Student: The target is bacterial aspartate 1-decarboxylase: MLRCFLRAKIHRAMLTGADRDYIGSISIDPALLRAADIAPFEQVDVYNVDNGERLTTYAIEGKPGEICLNGAAACKGEPGQRVIIAAYAYLTPEDVPALAPRVVICGPGNVMIAPQ

The starting binder is a nanobody: EVQLVESGGGLVQPGGSLRLSCAASGFSSFSDADIGWVRRAPGKGEELVAYIFIYNGITDYADSVKGRFTISADISKNTAYLQMNSLRVEDTAVYYCAKTGDYSGGTLAHWGQGTLVTVSS

The predicted pose of the binder on its target:
Amino acid sequence: MLRCFLRAKIHRAMLTGADRDYIGSISIDPALLRAADIAPFEQVDVYNVDNGERLTTYAIEGKPGEICLNGAAACKGEPGQRVIIAAYAYLTPEDVPALAPRVVICGPGNVMIAPQ
Amino acid sequence: EVQLVESGGGLVQPGGSLRLSCAASGFSSFSDADIGWVRRAPGKGEELVAYIFIYNGITDYADSVKGRFTISADISKNTAYLQMNSLRVEDTAVYYCAKTGDYSGGTLAHWGQGTLVTVSS
């Protein structure tokens, strides 16, 4: 039996754009993707802290500092709003004890900061 | 090579204002750049207090300064500014202008030499 667990989280990233004319995705700063161990095309959930919206999409590499909702996802947020980007894993019972969720905290400008 | 030079620091009383400047050079394109202000208080770590994405004008602030500090940029002068209002003693620090690298987001790569701001009666 597989159970779904939080694997990675990018916490309180600021949206820098919303592009309704692009293919549905979320563009994410490559340094944030590497720190969270989220690969391009990996499925992510996005939770908008400011308006309560949530969606499921996939990650792509953006520009440095960029967090952009693309396509239909662009209807779920606006630049300046804060989001949580979460990735999940399906684990067997044998793999659960080794789970160590990766949490990346965003400060101003989506610059990574140490947990406070 | 990217160079950032801060100016405008000084001594000010609590409740006062200062405007810091960050003159930038060596960018391939300043209009596509991003600039932040970091402060170091004596005996404390670094705090990134304000950030601007110049290409679209979006700004971001630490909670400790939100509503009091305003970051801006003048593309024609390759200069970023930090307007600091309602200053408090705890704002005393060396203030650095900083940016991420051209191909490395998420971390600060370039720093100025700093300008001292002292808030004291």
């Amino acid at each position: 039996m597989l159970r779904c667990f939080l694997r990675a989280k990018i916490h309180r990233a600021m949206l820098t754009g919303a592009d309704r004319d692009y293919i549905g995705s979320i563009s994410i700063d490559p340094a944030l993707l590497r720190a969270a161990d989220i690969a391009p095309f990996e499925q992510v959930d996005v939770y908008n802290v400011d308006n309560g919206e949530r969606l499921t999409t996939y990650a792509i590499e953006g520009k440095p500092g960029e967090i952009c909702l693309n396509g239909a996802a662009a209807c779920k947020g606006e630049p300046g709003q804060r989001v949580i980007i979460a990735a999940y894993a399906y684990l067997t019972p044998e793999d659960v004890p080794a789970l160590a969720p990766r949490v990346v905290i965003c400060g101003p400008g989506n610059v990574m900061i140490a947990p406070q | 090579e990217v160079q950032l030079v801060e100016s405008g620091g000084g001594l000010v009383q609590p409740g006062g204002s200062l405007r810091l400047s960050c003159a930038a050079s060596g960018f391939s394109s300043f209009s596509d750049a991003d600039i932040g202000w970091v402060r170091r208080a004596p005996g404390k770590g670094e705090e990134l207090v304000a950030y601007i994405f110049i290409y679209n004008g979006i700004t971001d602030y630490a909670d400790s300064v939100k509503g009091r500090f305003t970051i801006s940029a003048d593309i024609s002068k390759n200069t970023a500014y930090l307007q600091m209002n309602s200053l408090r003693v705890e704002d005393t620090a060396v203030y650095y202008c900083a940016k991420t690298g051209d191909y490395s987001g998420g971390t600060l790569a370039h720093w100025g030499q700093g300008t001292l701001v002292t808030v004291s009666s």

Where do they meet?

Tutor: Numbering each chain sequentially, the binder's CDR2 covers target Met14, Thr16, Gly65, Pro108, Gly109 and Val111, and its Asp60 forms a salt bridge with target Arg82. CDR3 hydrogen-bonds to target Asp29 and Met112, while binder Leu48 and Leu108 rest against target Val111. All structures and outcomes here are a model's predictions, not measurements.

Student: What does the first round, G101S in CDR3, do?

Tutor: It is predicted to be tolerated, and the start remains the current lead. Neither glycine nor serine steadily contacts the target. Some contacts elsewhere disappear, including hydrogen bonds to target Thr16 and Asp29, at no evident cost.

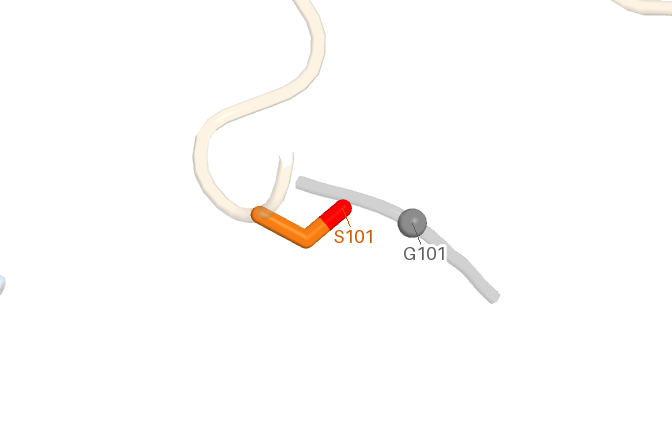
G101S, with the old binder overlaid on the new pose, shows old in gray and new in orange, with no target residue (otherwise blue) near enough to draw. These views use one predicted model apiece and draw its polar contacts as dashes; the description keeps to bonds found in a majority of the models.

Student: And G105N, further along that loop?

Tutor: It ranks lower. The glycine only grazes target Asp29, Ala31, Pro64 and Gly65. Asparagine's polar amide may fit poorly there, but the variant has no reliable pose to confirm that.

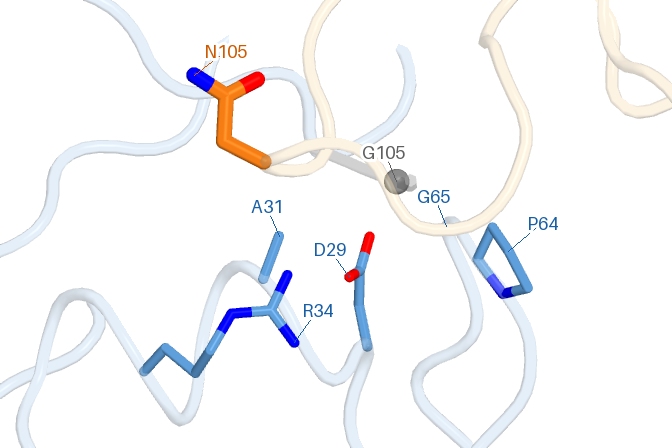
G105N is overlaid on the earlier pose near target Asp29, Ala31 and Pro64.

Student: What about N56G in CDR2, with D102V and T107W in CDR3?

Tutor: The modelled interface deteriorates sharply. Binder Asn56 hydrogen-bonds to the target's Thr16 backbone, while Asp102 skims target Pro64 and Thr107 skims target Val111 and Met112. Losing polar groups or adding a bulky indole could hurt, but the new placement is uncertain and no mutation is isolated.

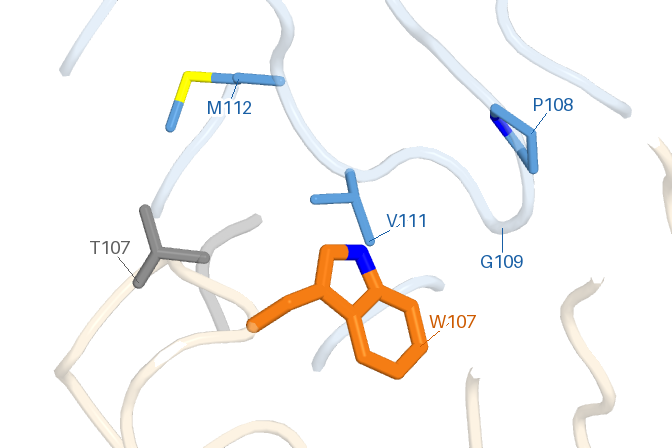
T107W is overlaid on the earlier pose near target Val111 and Met112.

Student: How does S104K in CDR3 fare?

Tutor: It is predicted to bind worse. The serine lightly touches target Pro64. A long, positively charged side chain may be unwelcome here, though the model cannot place this variant with confidence.

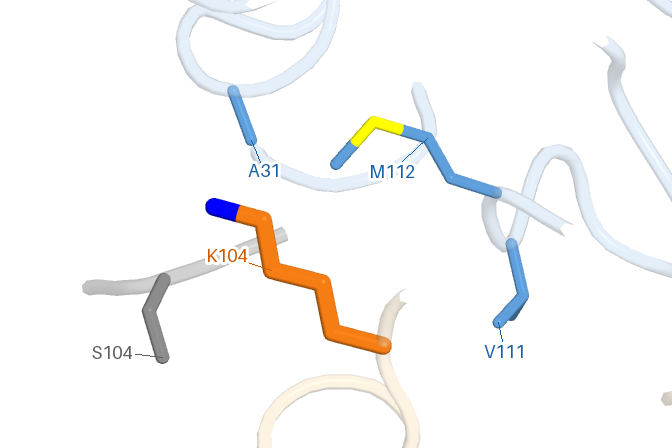
S104K is overlaid on the earlier pose with target Ala31, Val111 and Met112.

Student: What happens with G105I?

Tutor: It ranks about the same, so the lead stays. Isoleucine settles against target Asn110 and Val111, while binder Gly106 loses its backbone hydrogen bonds to target Asp29 and Met112. The added packing may simply offset the lost bonds.

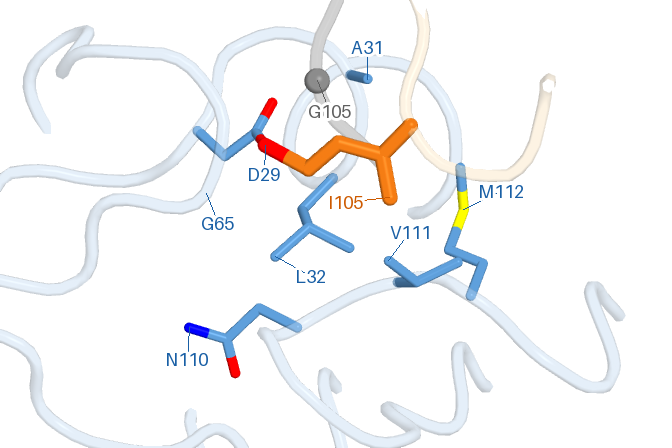
G105I appears with target Asp29, Asn110, Val111 and Met112.

Student: And T107V?

Tutor: The ranking is essentially unchanged, and the mutation is not kept. Valine replaces threonine's hydroxyl with a methyl, and both only brush target Val111 and Met112, suggesting the hydroxyl contributes little.

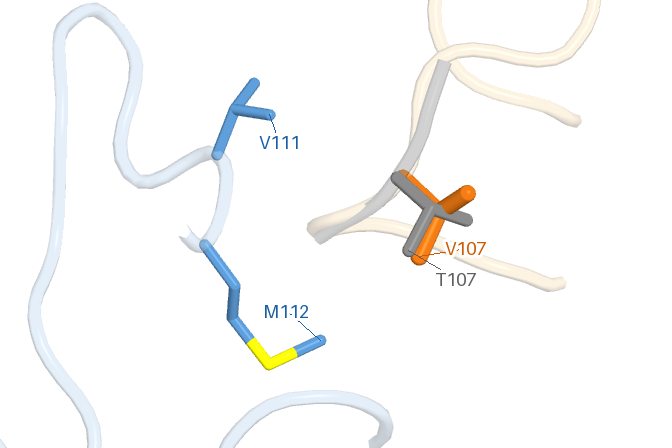
T107V appears beside target Val111 and Met112.

Student: Suppose Y51K in CDR2 comes with Y103R and G105D in CDR3?

Tutor: That is predicted to be severely damaging, with no dependable pose. In the lead, binder Tyr51 lies against target Pro108, Gly109 and Val111, and Tyr103 grazes target Pro64. Lysine would bring charge to a nonpolar patch, and the new aspartate could repel target Asp29, but these are inferences about a combined change.

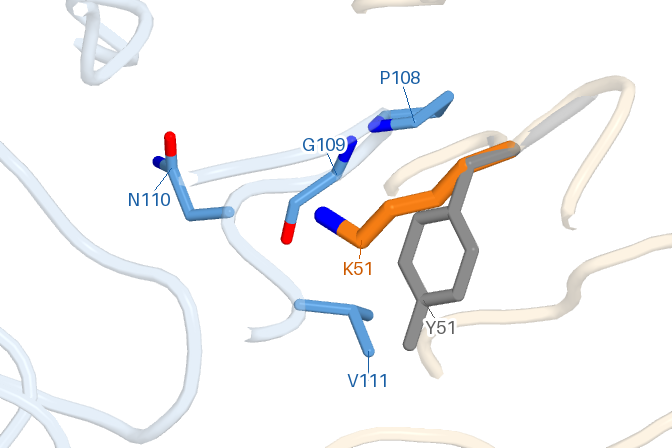
Y51K is overlaid on the earlier pose near target Pro108, Gly109 and Val111.

Student: What about Y51L, G101D and G106A?

Tutor: This variant ranks higher and becomes the current lead, carrying all three forward. Leu51 keeps target Pro108 and Gly109 but gives up Val111, and Asp101 makes no lasting contact. In CDR3, Ala106 retains the backbone bond to target Met112 and adds packing against target Leu32 and Met112, plausible partners for a methyl group. The bond to target Asp29 passes from binder position 106 to Gly105, binder Asp60 gains packing against target Gly109, and binder Asn56 loses its bond to target Thr16. No single mutation can take the credit.

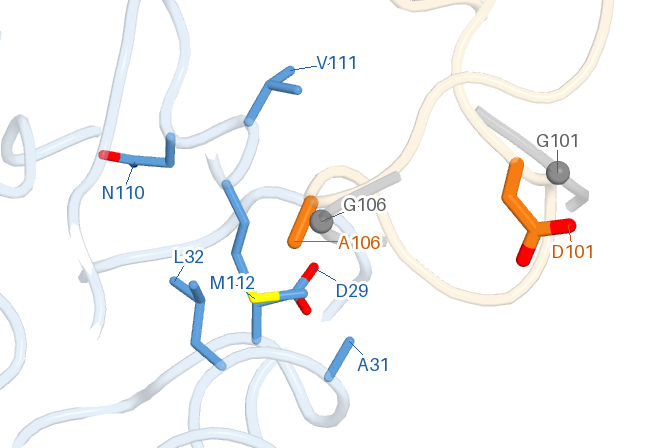
G106A and G101D appear with target Asp29, Leu32 and Met112.

Student: How does F53W in CDR2 compare?

Tutor: It ranks far lower. Phe53 fits against target Thr16, Gly65 and Gly109, where the glycines let a flat ring approach the backbone. Tryptophan may be too large for that space, although its pose is unresolved.

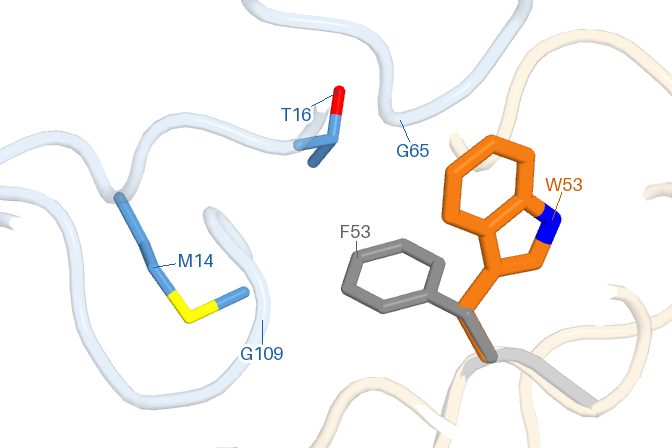
F53W is overlaid on the earlier pose near target Thr16, Gly65 and Gly109.

Student: And D34S in CDR1, together with L51Y and A106Y?

Tutor: The modelled interface deteriorates. Ser34 loses the aspartate's faint contact with target Pro64, while Tyr51 regains target Val111. Tyr106 lies against target Ala31 and Met112, but lacks alanine's Leu32 contact and backbone bond to Met112. Binder Gly105 also releases target Asp29, and binder Leu108 leaves target Val111. The large ring may displace CDR3, though it is not tested alone.

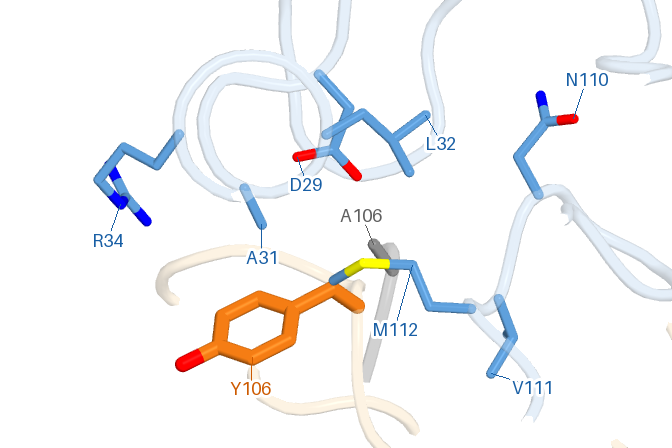
A106Y appears with target Ala31, Leu32 and Met112.

Student: What does F53Y do?

Tutor: It is predicted to bind much worse, and no trustworthy pose emerges. Tyrosine adds only a hydroxyl to the ring facing target Thr16, Gly65 and Gly109. Together with the tryptophan result, this suggests a snug site with little room for extra bulk or polarity.

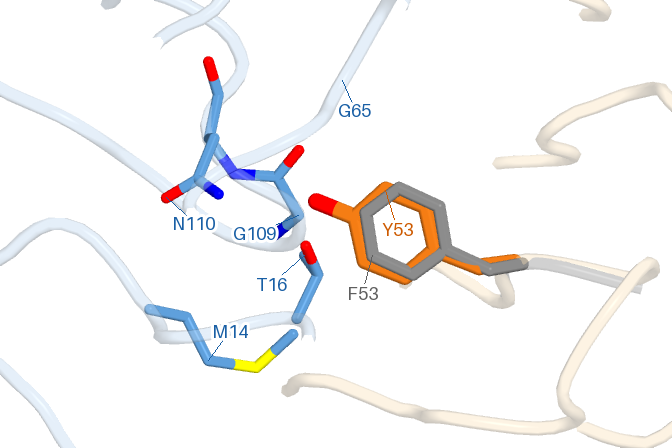
F53Y is overlaid on the earlier pose near target Thr16, Gly65 and Gly109.

Student: How about I58R in CDR2, with S104R and G105Y?

Tutor: The set is predicted to be highly damaging. In the lead, Ile58 rests on target Thr16, Ser104 skims target Asp29, Ala31 and Pro64, and Gly105's backbone bonds to that aspartate. Three larger side chains, two of them charged, may crowd these contacts, but without a credible pose the cause stays open.

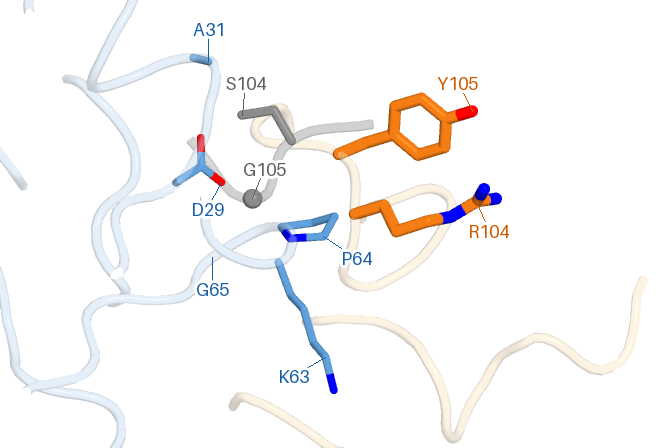
G105Y and S104R are overlaid on the earlier pose near target Asp29, Ala31 and Pro64.

Student: What about D34N?

Tutor: The modelled interface improves greatly, making this the current lead. Where aspartate merely grazes target Pro64, asparagine hydrogen-bonds to its backbone. The side chains are similar in size, but an amide can donate a hydrogen to a carbonyl and a carboxylate cannot. That bond, perhaps with the removal of charge, likely explains the gain.

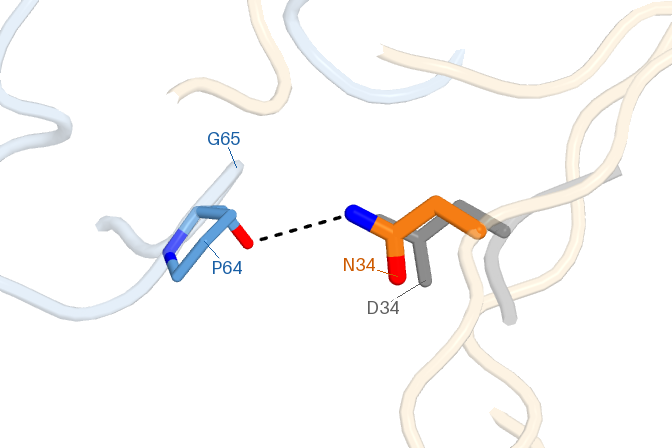
D34N appears beside target Pro64 and Gly65.

Student: And S104M?

Tutor: It is predicted to be advantageous and is kept. Serine, which by now hydrogen-bonds to target Asp29, gives way to a methionine lying along the target helix at Pro30, Ala31 and Arg34. Binder Tyr103 also gains packing against target Pro30 and Glu61, plus a hydrogen bond to Glu61. Given lysine's result in an earlier design, this surface seems to reward length when it is nonpolar.

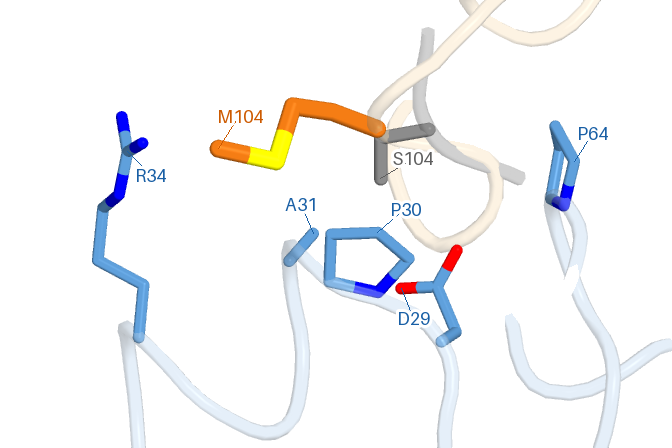
S104M appears with target Asp29, Pro30, Ala31 and Arg34.

Student: What comes of Y55S in CDR2?

Tutor: It ranks higher and joins the current lead. Neither tyrosine nor serine holds a steady contact with the target, so the contacts do not explain this gain.

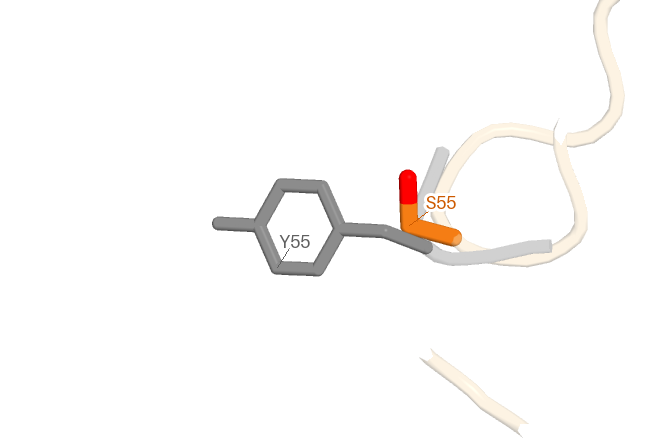
Y55S appears with no target residue near enough to draw.

Student: What about L51Y with T100A and M104S in CDR3?

Tutor: The combination is predicted to bind worse and is dropped. Tyr51 reaches target Val111 again, while Ala100 loses threonine's slight touch on it. Ser104 bonds to target Asp29 and keeps Ala31, but gives up Pro30 and Arg34. Packing also disappears between binder Tyr103 and target Glu61, and between binder Ile58 and target Met14. Reduced helix coverage fits the S104M round, though the other mutations may contribute.

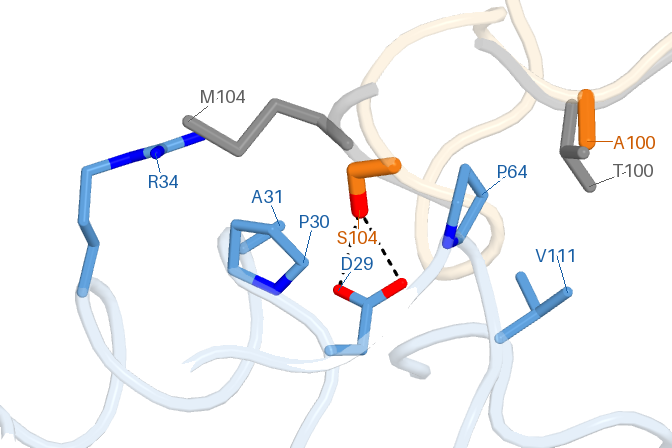
M104S and T100A appear with target Asp29, Pro30, Ala31, Arg34 and Val111.

Student: Which design ranks highest overall?

Tutor: The one carrying D34N, Y51L, Y55S, G101D, S104M and G106A, which ranks far above the start and has a confidently predicted interface: EVQLVESGGGLVQPGGSLRLSCAASGFSSFSDANIGWVRRAPGKGEELVALIFISNGITDYADSVKGRFTISADISKNTAYLQMNSLRVEDTAVYYCAKTDDYMGATLAHWGQGTLVTVSS

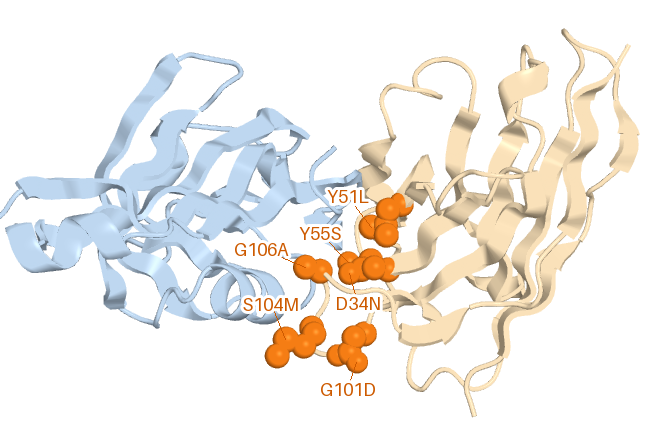
The whole final complex shows the target in pale blue and the binder in pale orange, with side chains that differ from the start as orange spheres.

Student: So what does this target want from a binder?

Tutor: The predictions favor nonpolar side chains around target Pro108 and Val111, supplied by framework Leu48, Leu51 and Leu108, and over target Met14 and Thr16, supplied by Phe53 and Ile58. Binder Asp60 adds the salt bridge to target Arg82 and a bond to the target's Gly109 backbone.

In CDR3, they favor Tyr103 against target Pro30 and Glu61, a flexible, nonpolar Met104 on the helix, and small residues at 105 and 106. Both of those backbones bond to target Asp29 in the final model, where Ala106 also holds target Leu32 and Met112. Asparagine is strongly preferred to aspartate at binder position 34, although its bond to target Pro64 is not among the final model's main contacts.

The predictions argue against tryptophan or tyrosine at binder position 53, lysine at 104 and asparagine at 105. Charge at 51 or 58 and large rings at 105 to 107 also look unfavorable, but that evidence comes only from combined mutations.